User: The target is a DUF2922 domain-containing protein from Staphylococcus.

Target sequence: MSKTLELIFLNAANKPVKLQIPDLTQDVSEESARNAMNTLLETNALNPTAGKPVAVKSAQIIEKETHIIF

Starting nanobody, numbered sequentially: QVQLQESGGGLVQAGGSLRLSCAASGRTSSIAFTGWFRQAPGKEREFVAAIARRPPYTKYVDSVKGRFTISRDNSKNTVYLEMNSLKPEDTAVYYCGAFGIEEISDTYFTIRVYWGQGTQVTVSS

Computed backbone of the complex, before any changes:
Amino acid sequence: MSKTLELIFLNAANKPVKLQIPDLTQDVSEESARNAMNTLLETNALNPTAGKPVAVKSAQIIEKETHIIF
Amino acid sequence: QVQLQESGGGLVQAGGSLRLSCAASGRTSSIAFTGWFRQAPGKEREFVAAIARRPPYTKYVDSVKGRFTISRDNSKNTVYLEMNSLKPEDTAVYYCGAFGIEEISDTYFTIRVYWGQGTQVTVSS
Repeated sequence: MSKTLELIFLNAANKPVKLQIPDLTQDVSEESARNAMNTLLETNALNPTAGKPVAVKSAQIIEKETHIIF
Repeated sequence: QVQLQESGGGLVQAGGSLRLSCAASGRTSSIAFTGWFRQAPGKEREFVAAIARRPPYTKYVDSVKGRFTISRDNSKNTVYLEMNSLKPEDTAVYYCGAFGIEEISDTYFTIRVYWGQGTQVTVSS
């Protein structure tokens, strides 16, 4: 089972910019997620062509489980 | 692909200094952050310091503030950790980690982490 943290920001046109952090090995608190997202905004780490993120929108954990049939 | 090579570890007396280097090669333009982590025997790997590719953002764990300095030489694709006033509790294997942000599409990104093999730092009393 693998867990992925997905961070969702908004750009100035109110469109989403998403960052996935795969292979999460620890639990994530709301505080730690918000702090990480604010740091990413402050450092301009994401530079999409459609416009850089300017605001935090949400954070979520995505769990994927693969069952081999054959 | 990004390859990391740590160097600069060794044995030093308490109060001494060491400078660790983390040289990166490969597709290094995607690296957003580079950090140092350490692991003492029987303990979990812990964060020590990190530097963003675009200065001046740095962050340190409280136990090393004022003693350790992280820096980068972009011309050499190398990140340094200057360790001063070393204490026996700083003894650990120090790992360099690079955090790449890769664009999957124009609004969708992912993080990939690359690790070095580690360099031993031993601080004797």

All structures and outcomes here are computed predictions rather than measurements.

Tighter or looser binding after F33G, D106P and Y108G?

Reply: Looser, by prediction. In the parent, F33 in CDR1 rests against the target's helical L40 and T43. In CDR3, Y108 hydrogen-bonds to target E6 and Q20, while D106 only grazes the target. The variant has no reliable placement. Losing both aromatic rings plausibly hurts, but the mutations can't be judged separately.

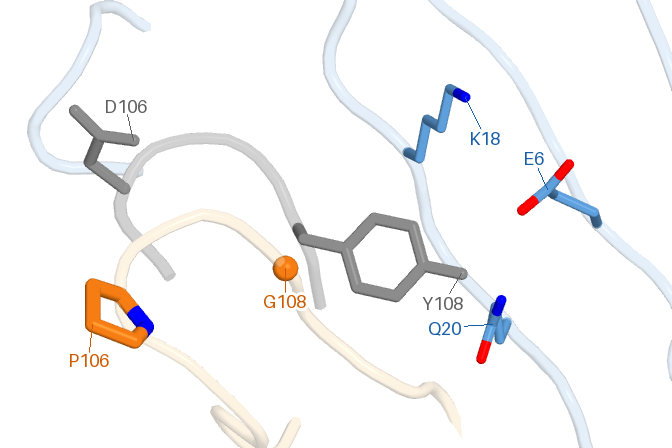
Y108G and D106P near target E6, K18 and Q20, with old side chains gray, new ones orange and target residues blue. Dashes in these pictures mark polar contacts in a single prediction; a bond that most other predictions lack is treated as absent in the text.

User: After A52V and Y57W in CDR2, how well does the nanobody bind?

Reply: Probably about as well as before, so the parent stays. V52 touches target T43 as alanine does. W57 loses tyrosine's hydrogen bond to target T39 but still covers T39 and T43, suggesting that bond is dispensable.

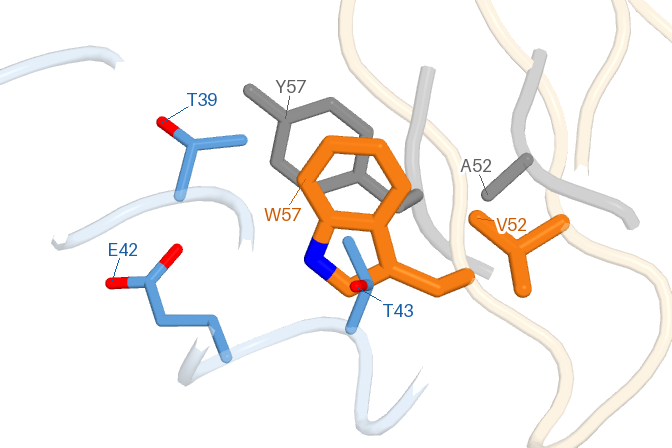
Y57W and A52V beside target T39, E42 and T43.

User: How does binding shift, if at all, with D106L and F109Q?

Reply: It is predicted to shift downward, with no dependable pose. The parent's F109 lies against target V17, L19, L46 and P48, and its backbone pairs with the target strand at K18 and Q20. Polar glutamine likely suits that greasy patch poorly, though D106L may contribute.

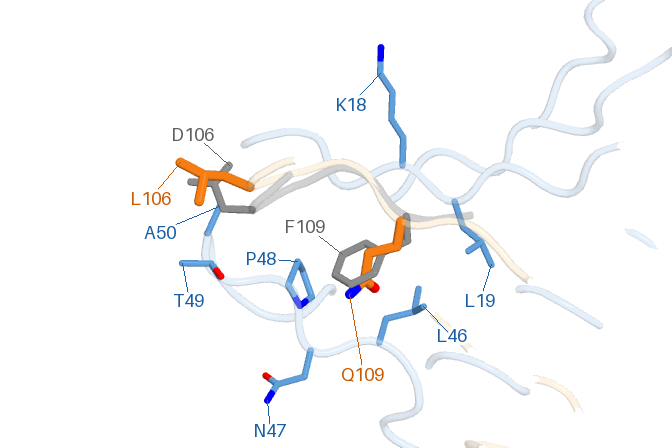
F109Q and D106L near target K18, L19 and L46 through A50.

User: Is binding better after I101M, F109W and I111Y, or not?

Reply: It's predicted to be worse, and the complex is uncertain. In the parent's CDR3, I101 meets target A45 and L46, while I111 meets L19 and I21. Larger rings at 109 and 111 might crowd these hydrophobic contacts.

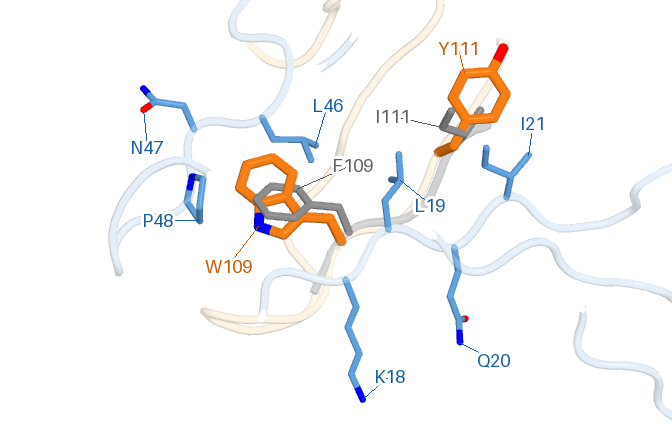
F109W and I111Y near target K18 through I21 and L46 through P48.

User: Tighter or looser with Y57S, I101L and F109Y?

Reply: Looser in the model, which can't place this variant confidently. Serine removes the ring covering target T39 and T43, while the other mutations alter side chains facing target L46. Which matters most is unresolved.

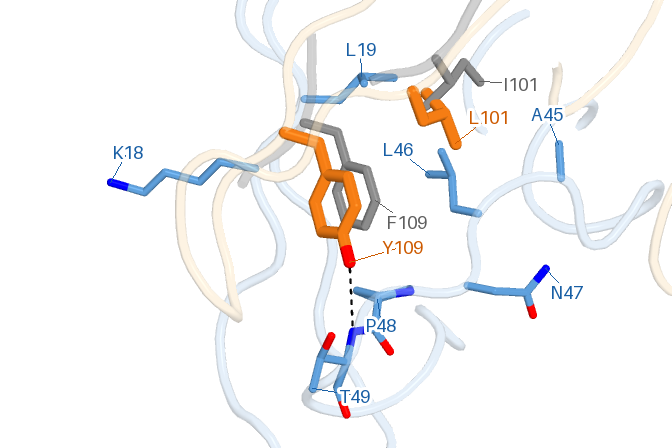
F109Y and I101L near target K18, L19 and A45 through T49.

User: How well does it bind after D106A and Y108P?

Reply: Probably less well than before, with no trustworthy pose. Proline cannot reproduce Y108's hydrogen bonds to target E6 and Q20, and it may distort the neighbouring backbone that pairs with the target strand.

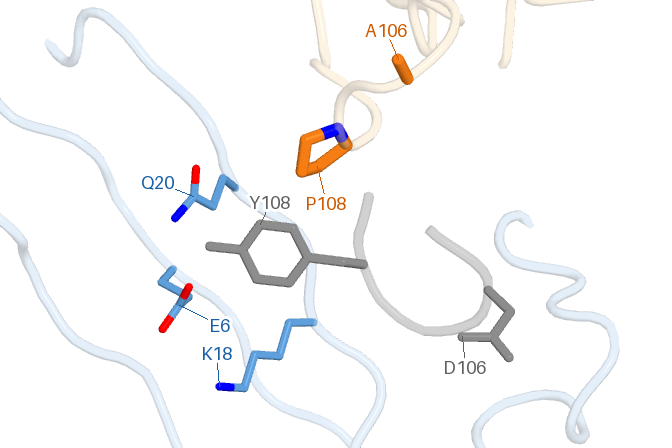
Y108P and D106A, with the variant laid onto the parent's pose, near target E6, K18 and Q20.

User: Can you tell me how binding shifts with T107D and T110I in CDR3?

Reply: The prediction shifts upward, and this becomes the parent. D107 keeps threonine's backbone pairing with target K18. I110 trades a hydrogen bond to the target's Q20 backbone for contact with P22. A nonpolar side chain plausibly suits that proline ring, although neither mutation is tested alone.

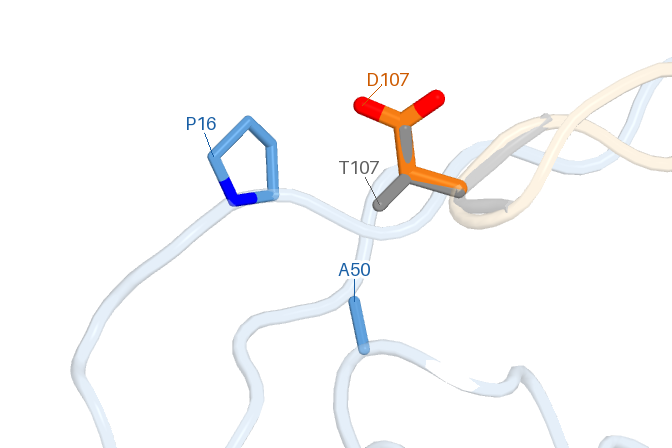
T107D near target P16 and A50.

User: Is binding better after F33Y, D106E and I110G?

Reply: No, it's predicted to be far worse, without a credible pose. Glycine removes the side chain touching target P22 and may loosen the paired strand. Tyrosine also adds a hydroxyl where F33 meets target L40, T43 and A45. Any of the mutations could contribute.

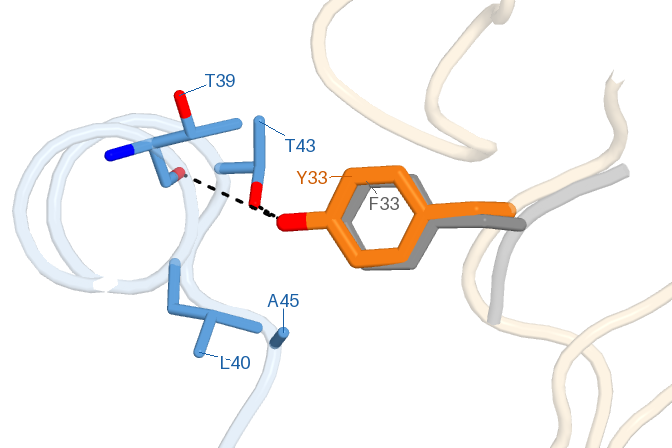
F33Y beside target T39, L40, T43 and A45.

User: Tighter or looser after A52S and I111L?

Reply: Neither, really, according to the prediction, so the parent stays. Binder position 52 has no consistent target contact before or after. L111 preserves isoleucine's contacts with target L19 and I21 and its backbone pairing with Q20, as suits a similarly sized hydrophobic residue.

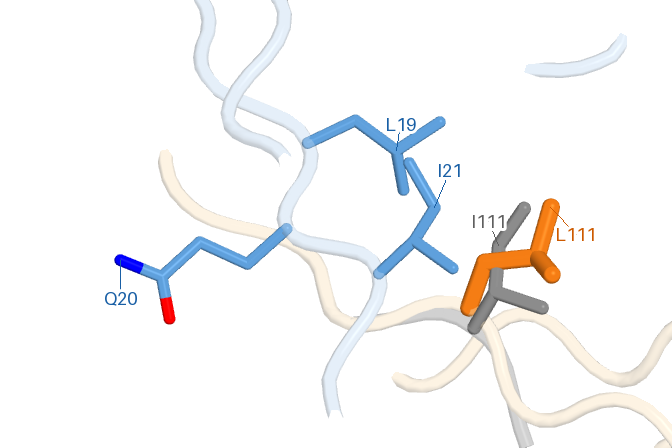
I111L against target L19, Q20 and I21.

User: After F33V, I101L and D107L, how well does it bind?

Reply: Probably about as well as the parent, which is retained. V33 gives up phenylalanine's contacts, and L101 keeps target L46 but loses A45. Meanwhile, L107 retains the backbone pairing and reaches target K15, V17, P48 and A50. Gains and losses may cancel.

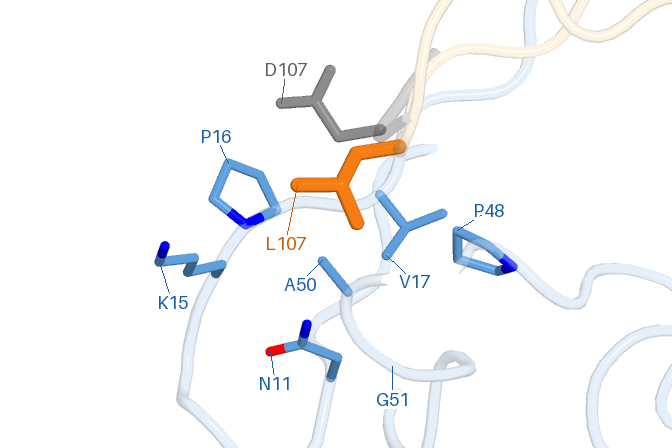
D107L near target K15, V17, P48 and A50.

User: How does binding shift with F109Y and I111Y?

Reply: Downward, in the prediction. Y109 keeps phenylalanine's contacts and adds a hydrogen bond to the target's N47 backbone. Y111 still pairs with target Q20 and touches I21, but loses L19. That suggests a bulky ring fits position 111 poorly.

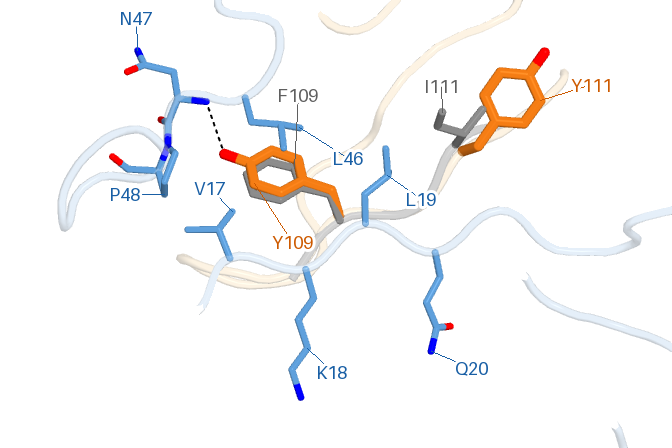
F109Y and I111Y near target V17 through Q20 and L46 through P48.

User: Is binding better with Y57H and D107I, or not?

Reply: Not better; the model has it worse. Y57 covers target T39 and T43, whereas H57 only brushes E42 and T43. I107 keeps the backbone pairing with target K18. Reduced helix coverage may explain the decline, despite a new salt bridge from binder K59 to target E42.

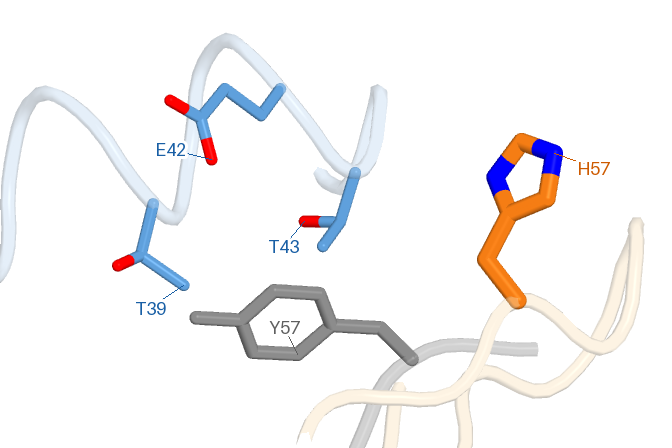
Y57H beside target T39, E42 and T43.

User: Tighter or looser after F33I, Y57L and D106Q?

Reply: Predicted looser, and the placement is unreliable. The parent's F33 and Y57 both lean on the target helix around T43. Aliphatic replacements may cover it less effectively, though D106Q, at the interface's edge, can't be excluded.

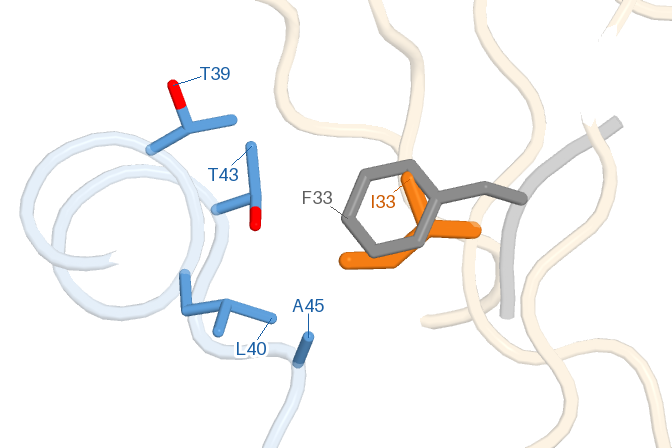
F33I near target T39, L40, T43 and A45.

User: How well does it bind after F109Y and I111L?

Reply: Probably better than before, making this the parent. Both residues preserve their predecessors' hydrophobic contacts and backbone pairing. Elsewhere, binder F33 gains target T39, while binder D106 touches P48 and hydrogen-bonds to the T49 backbone. This differs from the F109Y, I111Y variant only at 111, so leucine is favored over tyrosine there, perhaps because it keeps target L19.

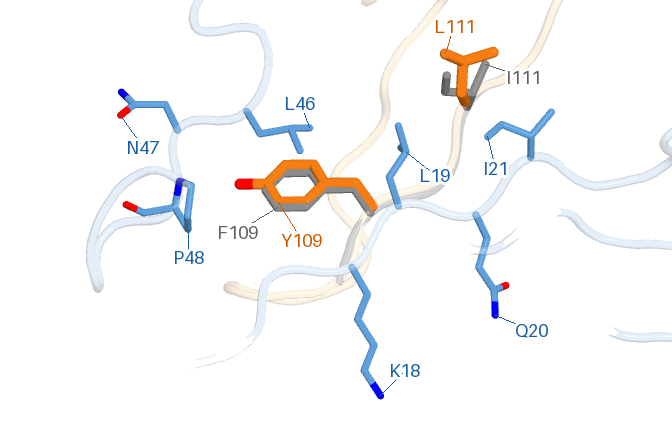
F109Y and I111L near target K18 through I21 and L46 through P48.

User: How does binding shift, if at all, with K59N, E103D and Y108T?

Reply: It shifts sharply upward in the prediction, giving a new parent with a shifted pose. In CDR2, K59 has no steady contact, but N59 hydrogen-bonds to the target backbone at E42 and T43. D103 in CDR3 just skims target T49. T108 loses tyrosine's hydrogen bond to target Q20 but lies against both K18 and Q20.

Binder Y57 leaves target T39 and T43, and framework F37 takes them over. A short amide and a strand-friendly threonine may permit this seating, but the credit belongs to the set.

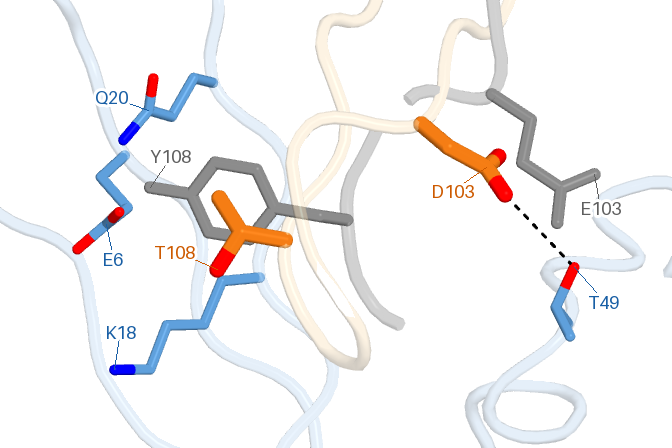
Y108T and E103D near target E6, K18, Q20 and T49.

User: Is binding better after T108H, Y109S and I110K?

Reply: No, predicted binding is far worse, and the pose is different. The parent's T108, Y109 and I110 lie along the target strand from V17 to P22. In the variant, H108 and S109 make backbone hydrogen bonds with target Q26 and D27, and K110 hardly reaches S32. Losing the ring and the nonpolar contact with P22 plausibly unseats CDR3.

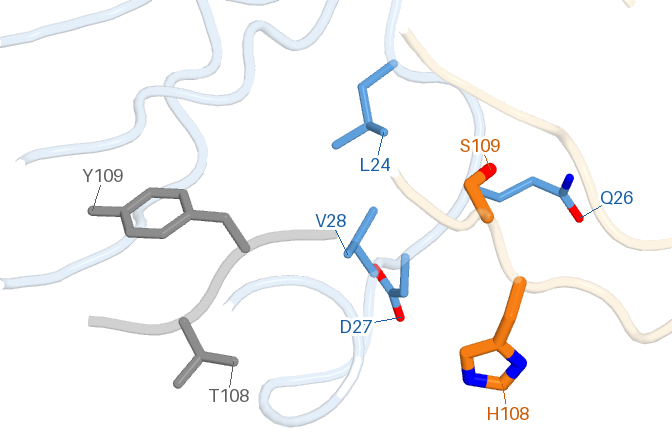
Y109S and T108H, with the parent laid onto the new pose, near target L24, Q26, D27 and V28.

User: Which design is best overall?

Reply: The one carrying K59N, E103D, T107D, Y108T, F109Y, T110I and I111L. It is predicted to bind far better than the start, with a confidently modelled interface.

Its sequence is: QVQLQESGGGLVQAGGSLRLSCAASGRTSSIAFTGWFRQAPGKEREFVAAIARRPPYTNYVDSVKGRFTISRDNSKNTVYLEMNSLKPEDTAVYYCGAFGIEDISDDTYILRVYWGQGTQVTVSS

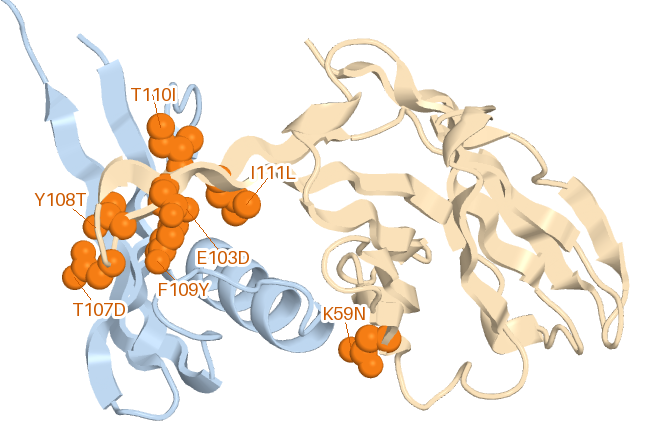
The final complex, with the target pale blue, the binder pale orange and side chains that differ from the start as orange spheres.

User: What does this target want from a binder?

Reply: The predictions favor a CDR3 strand whose backbone at 107, 109 and 111 pairs with target K18 and Q20. Binder position 109 suits phenylalanine or tyrosine against target V17, L19 and P48, with tyrosine also bonding to the T49 and A50 backbone in the final pose. Position 111 suits leucine or isoleucine against target L19 and I21. The best design has threonine at 108 and isoleucine at 110, facing target P22, while 107 appears more permissive.

Around the target helix, the favored design uses aromatic F33, F37, F47 and F99 to cover T39, L40, E42 and T43. Binder N59 bonds to the helix backbone, and Y57 to target N44.

The predictions disfavor tyrosine at 111. Less certainly, since these mutations come in combinations, they argue against glycine or proline in the pairing strand, glutamine, serine or tryptophan at 109, and smaller replacements for Y57.